# Mutating a nanobody against CutA

Our target is the divalent-cation tolerance protein CutA from Candidatus Pantoea edessiphila.

Target sequence: MSVIIVISTIPKQQADRIAKKLLESRLAACITLIPGVISYYFWDNKLQKTNEFQMLIKSDQINQERLLNLLREIHPYELPELLVIPIQYADEKYNVWLKECLTKIK

Starting nanobody, numbered sequentially along the chain: DVQLVESGGGVVQPGGSLRLSCVASGYSISGLSLGWYRQAPGKEREKVAHINIFGEIYYADSAKGRFTISRDESKNTVYLQMNSLRPEDTAAYYCRAYNVDSLETYWGQGTLVTVSS

Computed backbone of the complex, before any changes:
């Protein structure tokens, strides 16, 4: 059973409520928000510079599909950044805590 | 379980308008991510418009500027206002809901829109 981090950039205005919804769903154990992120990219052949938050969403492979589905449904962007990083190693006690956060109903 | 019932489809001339309605039961639409999809004969079902639980709206390129999605929580209903209809808009239109609490997807039975040239 593998720990994952889902990476997604998000506007400041929606970051808090999306993080709360992800935790309430029990599909994520922890969301870290990194403020002050600047993204450069082309959209419709125009250079964009966007101030955002970077979400780091800690979860596991069992919940990956449902987590990504929920993110697609509540994310403010039409084409959100949704990248999954598998975690090679998680300390044993952290892994136990994470699994407990992801198991079922409170 | 969420149940969705679409209405408002019909036959219309090019340039005309129709308003589709989708009444949800079994759950408040305030907790549903709601969308309209369509499927023309021989084609894959495609998203037309979508409104999430936070009120953020998305349109397919084919719908932008012509279609408007909206919702009325007091009637537990989502709408698709379709203006400037074209023959290529002819399809079965389906209401879709994603329940953000149960993590389940629900579909209506569809309503047929025919735009005759």
């Amino acid at each position: 059973m593998s720990v994952i981090i889902v990476i997604s950039t998000i506007p400041k205005q929606q970051a808090d409520r999306i993080a709360k919804k992800l935790l309430e769903s029990r599909l994520a154990a922890c969301i870290t928000l990194i403020p002050g992120v600047i993204s450069y990219y082309f959209w419709d052949n125009k250079l964009q510079k966007t101030n955002e938050f970077q979400m780091l969403i800690k979860s596991d492979q069992i919940n990956q599909e449902r987590l990504l589905n929920l993110l697609r449904e509540i994310h403010p962007y039409e084409l959100p950044e949704l990248l999954v990083i598998p975690i090679q190693y998680a300390d044993e006690k952290y892994n136990v805590w994470l699994k407990e956060c992801l198991t079922k109903i409170k | 379980d969420v149940q969705l019932v679409e209405s408002g489809g019909g036959v219309v001339q090019p340039g005309g308008s129709l308003r589709l309605s989708c009444v949800a039961s079994g759950y408040s639409i305030s907790g549903l991510s709601l969308g309209w999809y369509r499927q023309a004969p021989g084609k894959e079902r495609e998203k037309v418009a979508h409104i999430n639980i936070f009120g953020e709206i998305y349109y397919a390129d084919s719908a932008k500027g012509r279609f408007t999605i909206s919702r009325d929580e007091s009637k537990n209903t989502v709408y698709l206002q379709m203006n400037s209809l074209r023959p290529e808009d002819t399809a079965a239109y389906y209401c879709r809901a994603y329940n953000v609490d149960s993590l389940e997807t629900y579909w209506g039975q569809g309503t047929l829109v025919t735009v005759s040239s």

Every structure and every effect on binding described here is a computed prediction, with no measurement behind it.

## I53L/L103Y

Let's begin with two hydrophobic residues of the binder. Ile53 in CDR2 rests against the target's Ile74, and Leu103 in CDR3 lies against its Leu27, Arg66 and Leu70. Versus the parent sequence, our best design at any given point, I53L/L103Y is predicted to bind far worse.

The candidate has no reliable pose, so we have no new contacts to inspect. Tyrosine may be too bulky for the leucine's place, but the reshaped side chain at 53 could also be responsible.

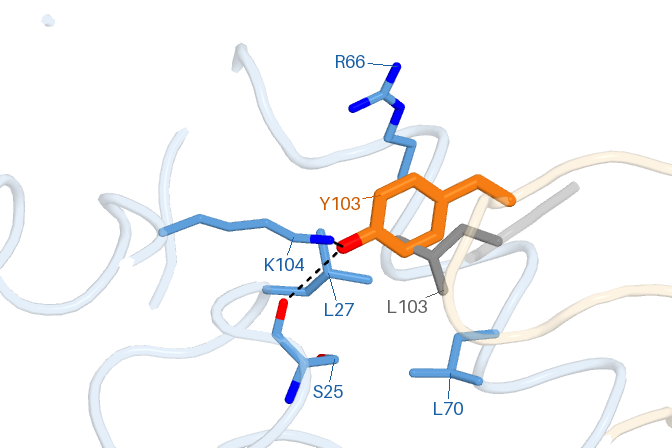
L103Y near the target's Leu27, Arg66 and Leu70, with the old side chain gray, the new one orange and target residues blue, as in all the close-ups. In every panel, a dashed line is a polar contact in that particular model; some don't hold up in repeat predictions, and the text doesn't count them.

## S33T/E56R

The binder's Ser33, in CDR1, hydrogen-bonds to and packs against the target's Glu73. Glu56, in CDR2, hydrogen-bonds to the target's Gln14, forms a salt bridge with Arg17 and touches Pro76. If S33T/E56R is tested, it should come out about level with the parent sequence.

Thr33 now bonds to the backbone of Glu73. Arg56 gives up Gln14 and Arg17 but bonds to the backbone of Pro76, while the binder's Asn52 and Phe54 gain contacts with His75 and Ile74, respectively. Gains may offset losses, and the salt bridge looks dispensable. We keep the parent sequence.

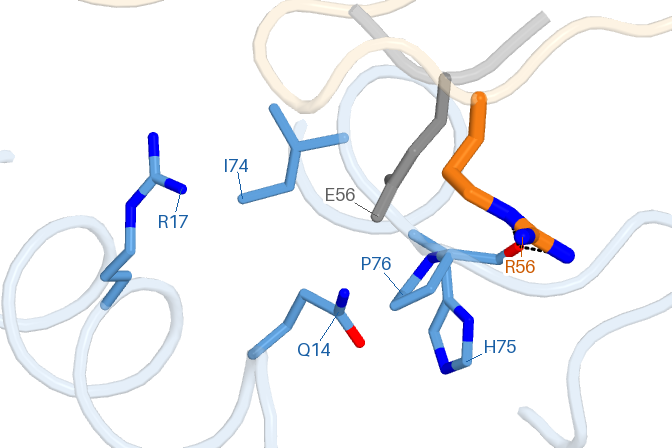
E56R beside the target's Gln14, Arg17 and Pro76.

## Y58F/R96S

The binder's Tyr58, in CDR2, lies along the target's loop at Pro76, Tyr77 and Glu78, hydrogen-bonding to the backbone from His75 to Tyr77. Arg96, in CDR3, forms a salt bridge with the target's Glu73. In the prediction, Y58F/R96S seems to diminish affinity.

Phe58 keeps the packing but lacks a hydroxyl for those bonds, and Ser96 makes no lasting contact. The binder's Asn52 also loses its bond to Ile74, and Leu103 its contact with Arg66. The lost polar interactions probably matter, though we cannot divide the blame.

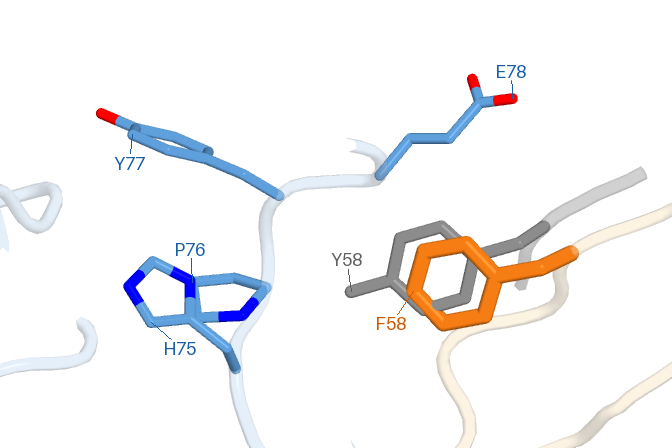
Y58F against the target's loop from His75 to Glu78.

## I53L/R96K/Y98T

Here we change the binder's Ile53, which touches the target's Ile74, and Arg96, the partner of Glu73. We also change Tyr98 in CDR3, whose ring covers the target's Leu70 and Glu73. With I53L/R96K/Y98T, the binder is expected to bind the target far less readily.

No trustworthy pose emerges. Lysine keeps the charge but lacks arginine's reach, and threonine covers much less than a ring, so the hold on this helix may suffer twice.

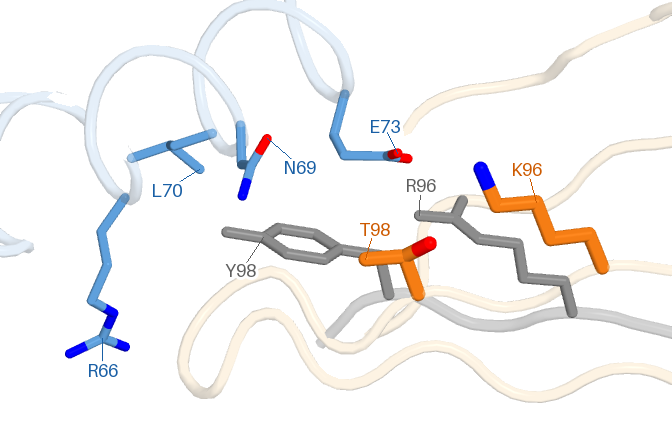
Y98T and R96K facing the target's Asn69, Leu70 and Glu73.

## Y58R/Y98R

Now two binder tyrosines become arginines: Tyr58, on the target's Pro76 loop, and Tyr98, over its Leu70 and Glu73. The Y58R/Y98R variant is predicted to associate less readily than the parent sequence.

Its placement is uncertain. Although both sites offer a target glutamate, a flexible, charged side chain may be a poor substitute where the binder covers proline or leucine.

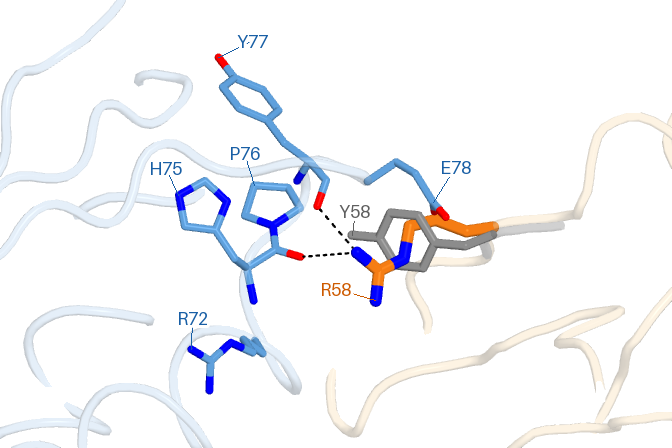
Y58R near the target's Pro76, Tyr77 and Glu78.

## Y58W/R96K/Y98G

This candidate alters the binder's Tyr58 on the target's loop, together with Arg96 and Tyr98, which both meet the target's Glu73. The computed outcome of Y58W/R96K/Y98G for engagement of the target is a large loss.

Again we get no dependable pose. Glycine removes the side chain covering Leu70, tryptophan may crowd the loop, and lysine may miss Glu73. Any of these could contribute.

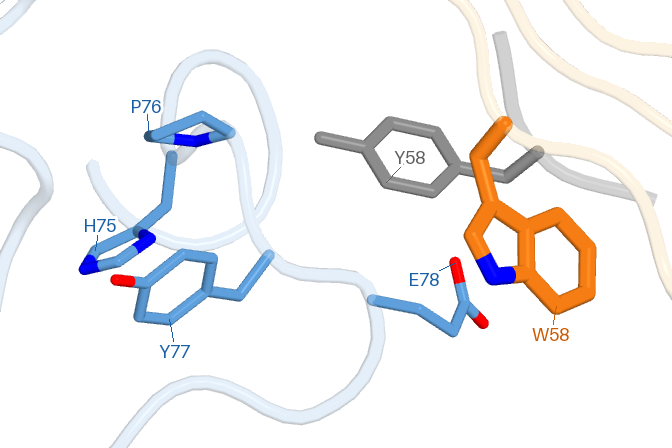
Y58W alongside the target's His75 through Glu78.

## S33A/N52V

The binder's Ser33 hydrogen-bonds to the target's Glu73, and Asn52, in CDR2, to the backbone of Ile74. Versus the parent sequence, S33A/N52V is predicted to bind worse.

Ala33 only grazes Glu73, and Val52 packs against Ile74 with no hydrogen bond. The binder's Glu56 also loses its bridge to Arg17, and Leu103 its contact with Arg66. Backbone carbonyls near a helix end often lack partners, which may make asparagine useful here, but neither mutation is isolated.

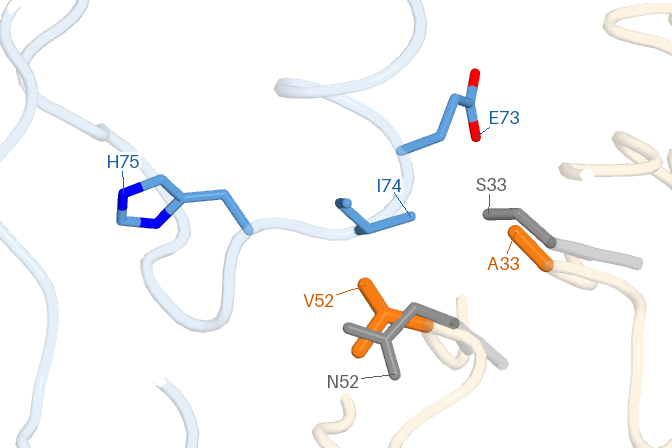
N52V and S33A next to the target's Glu73, Ile74 and His75.

## Y58H/R96K/V100Q

Along with Tyr58 on the target's loop and Arg96 at its Glu73, we change the binder's Val100, a CDR3 residue touching the target's Lys21 and Leu70. If Y58H/R96K/V100Q is tested, it should come out behind the parent sequence.

The modelled binder shifts. His58 leaves the loop and merely brushes Glu73, Lys96 holds no steady contact, and Gln100 bonds to the backbone of Arg66 while staying on Leu70. The binder's His50 gains a bond to Glu73, but Asn52 and Ile53 let go of Ile74. The new contacts apparently fail to replace the old, and in this pose lysine does not do arginine's job.

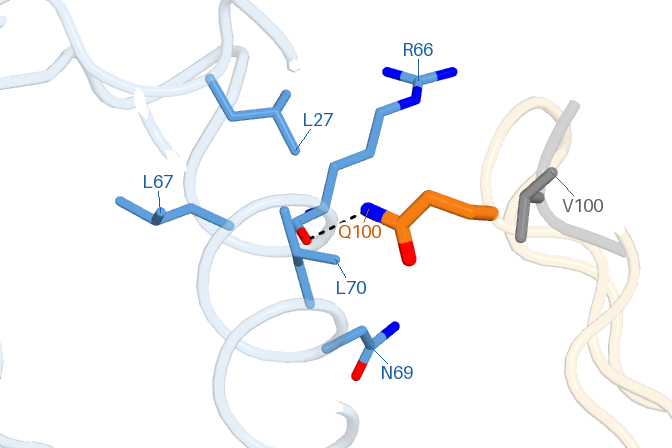
V100Q near the target's Arg66, Asn69 and Leu70, with the old binder superimposed on the new pose.

## Y58E/L103S

The binder's Tyr58 lies against the target's Pro76 to Glu78, and Leu103 against its Leu27, Arg66 and Leu70. Y58E/L103S seems to diminish predicted affinity sharply.

We have no credible pose to explain this. Plausibly, glutamate is repelled by Glu78, while a small, polar serine leaves the target's leucines uncovered.

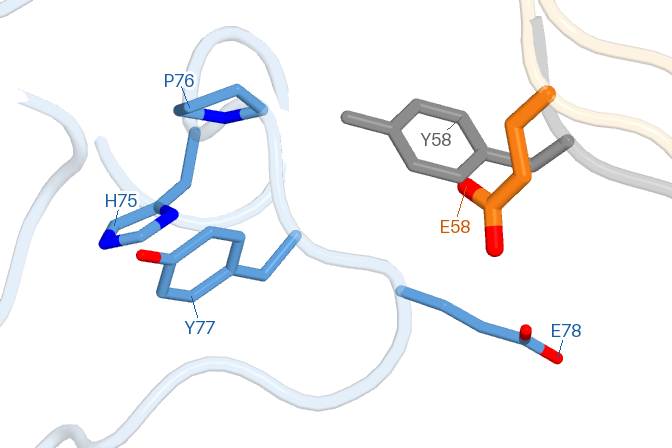
Y58E by the target's Pro76, Tyr77 and Glu78.

## N52D/L103F

The binder's Asn52 bonds to the backbone of the target's Ile74, and Leu103 sits by its Leu27 and Leu70. Carrying N52D/L103F, the binder is expected to bind much less readily.

The pose is unresolved. Aspartate lacks asparagine's hydrogen-bond donor and brings negative charge near the target's Glu73, while phenylalanine may fit poorly in the leucine's place.

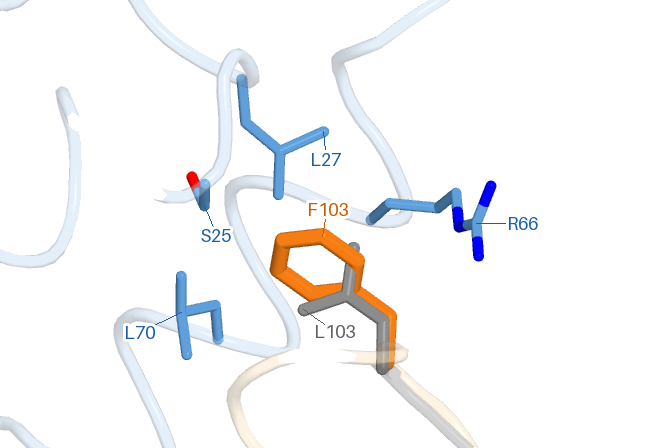
L103F near the target's Leu27, Arg66 and Leu70, with the variant superimposed on the earlier design's pose.

## S33A/E56S/Y98F

We return to the binder's Ser33, bonded to the target's Glu73; Glu56, which meets its Gln14, Arg17 and Pro76; and Tyr98, over its Leu70 and Glu73. The S33A/E56S/Y98F variant is predicted to associate more readily than the parent sequence, and it becomes our new parent sequence.

Ala33 hardly reaches Glu73, Ser56 keeps only Pro76, and Phe98 preserves the ring's packing. The binder's Asn52 adds packing against Ile74. Notice that we have given up polar contacts, so the contacts do not readily explain the gain. Perhaps those groups cost more to strip of water than they returned.

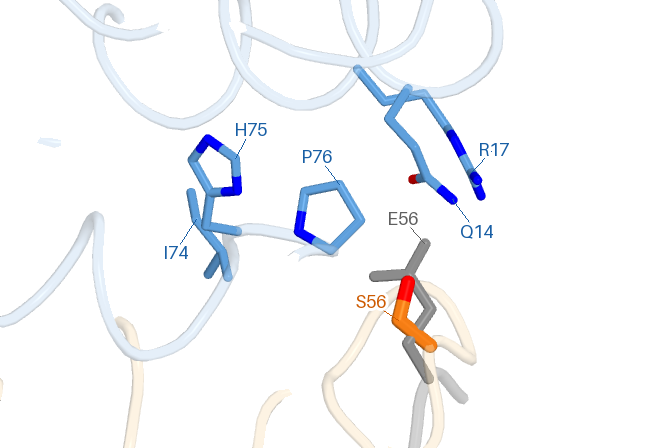
E56S beside the target's Gln14, Arg17 and Pro76.

## F54V/L103G

In this parent sequence, Phe54 of CDR2 covers the target's Arg17, Ile18 and Ile74, while Leu103 still meets its Leu27, Arg66 and Leu70. The computed outcome of F54V/L103G for target engagement is a heavy loss.

No convincing pose remains. Both mutations shrink hydrophobic side chains, probably removing buried surface from two separate patches.

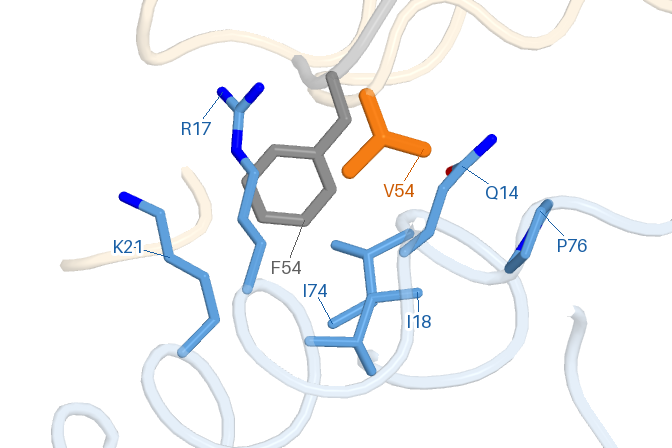
F54V facing the target's Arg17, Ile18 and Ile74.

## D101H/L103I

The binder's Asp101, in CDR3, forms a salt bridge with the target's Lys21, and nearby Leu103 contacts its Leu27, Arg66 and Leu70. Versus the parent sequence, D101H/L103I is predicted to bind worse.

His101 finds no stable partner, whereas Ile103 keeps the leucine's contacts. The binder's Phe98 picks up Asn69, and the backbone of its Ser102 bonds to Arg66. The missing salt bridge is the likelier cause, although isoleucine's different shape may count too.

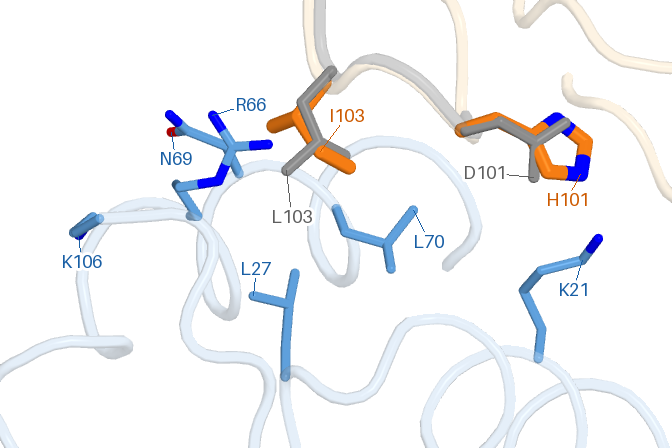
L103I and D101H near the target's Lys21, Leu27, Arg66 and Leu70.

## V100T/T105V

The binder's Val100 touches the target's Lys21 and Leu70, while Thr105, further along CDR3, has no consistent target contact. If V100T/T105V is tested, it should come out ahead of the parent sequence, so we carry both mutations forward.

Thr100 stays on Leu70 and hydrogen-bonds to Lys21, which the binder's Ile53 now also touches. Threonine has valine's shape plus a hydroxyl, which seems to suit a spot between a leucine and a lysine. Val105 stays off the target, but we cannot exclude an indirect contribution.

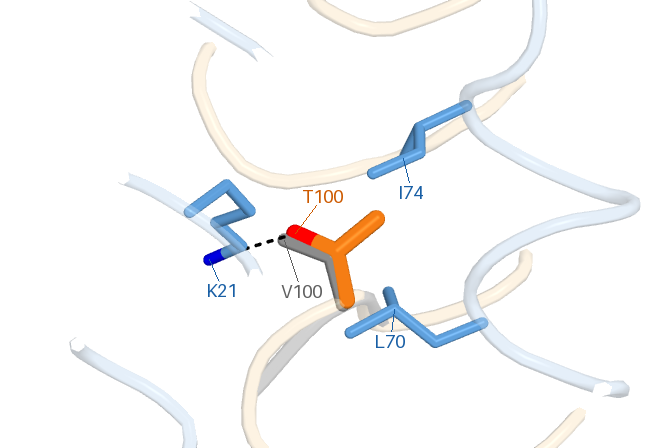
V100T among the target's Lys21, Leu70 and Ile74.

## I57T/Y58I

In CDR2, Ile57 makes no steady contact, and Tyr58 in the current model packs only against the target's Glu78. I57T/Y58I seems to enhance predicted affinity, and this candidate becomes the parent sequence.

Thr57 stays off the target, while Ile58 packs along Pro76, Tyr77 and Glu78. The binder's Ala33 and His50 settle against Glu73, although Phe54 loses Ile74 and Asp61 approaches the like-charged Glu78. With tyrosine's backbone bonds already gone, a compact hydrophobic side chain may fit this loop better. Thr57 could also help indirectly.

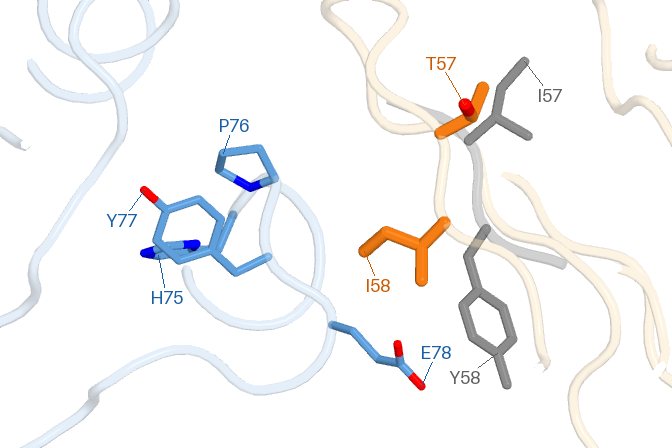
Y58I and I57T beside the target's loop from His75 to Glu78.

## A33Q/S56Y/Y59A

The binder's Ala33 now packs against the target's Glu73, Ser56 rests on its Pro76, and Tyr59 in CDR2 just skims its Glu78. With A33Q/S56Y/Y59A, the binder is expected to bind far less readily.

Gln33 bonds to both the side chain and backbone of Glu73, Tyr56 trades Pro76 for Gln14, and Ala59 makes no lasting contact. Meanwhile the binder's His50 loses its packing on Glu73, and Asn52 and Ile53 lose theirs on Ile74. The larger side chains may push CDR2 away, or losing Tyr59 may unsettle it. We keep the parent sequence.

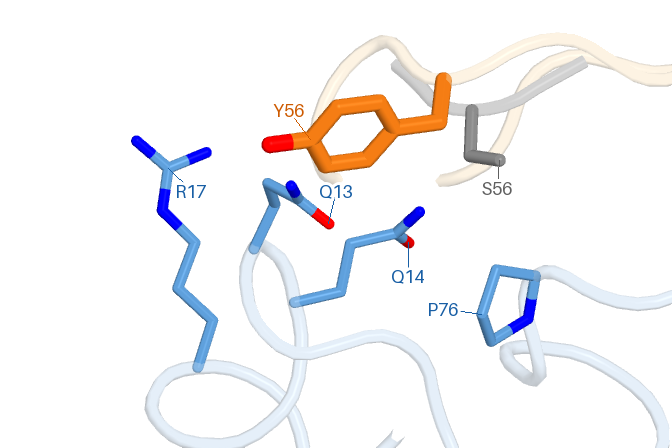
S56Y near the target's Gln14, Arg17 and Pro76.

## The resulting design and what CutA wants

Our best design carries S33A/E56S/I57T/Y58I/Y98F/V100T/T105V. It is predicted to bind far better than the starting nanobody, with a confidently modelled interface.

Final sequence: DVQLVESGGGVVQPGGSLRLSCVASGYSISGLALGWYRQAPGKEREKVAHINIFGSTIYADSAKGRFTISRDESKNTVYLQMNSLRPEDTAAYYCRAFNTDSLEVYWGQGTLVTVSS

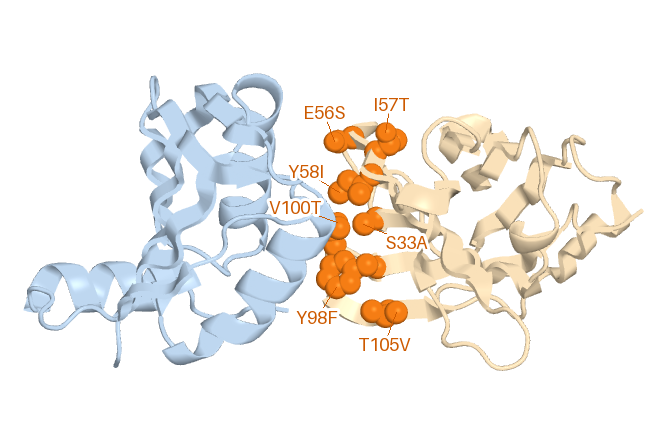
The whole final complex, with the target pale blue, the binder pale orange and the side chains that differ from the start as orange spheres.

So what do the predictions favor? Remember that mutations always came in groups, so each preference is an inference. The binder's hydrophobic contacts seem to carry much of the interface: Ile53 on the target's Lys21 and Ile74, Phe54 on Arg17 and Ile18, an aromatic ring at 98 on Leu70 and Glu73, Leu103 on Arg66 and Leu70, and Ile58 along the Pro76 loop.

Around these, the predictions favor well-placed polar partners. The binder's Arg96 pairs with the target's Glu73, and His50 bonds to that residue's backbone. Asn52 bonds to the backbone of Ile74, Thr100 and Asp101 engage Lys21, and the framework's Lys64 pairs with Glu78. Small side chains serve at binder positions 33 and 56, with no apparent need for a salt bridge to the target's Arg17.

The predictions argue against replacing the binder's Asn52, Arg96, Asp101 or Leu103, even with close relatives. They also disfavor leucine at 53, shrinking Phe54, losing the ring at 98, placing a charge at 58, and adding bulk at 33 and 56 while trimming Tyr59.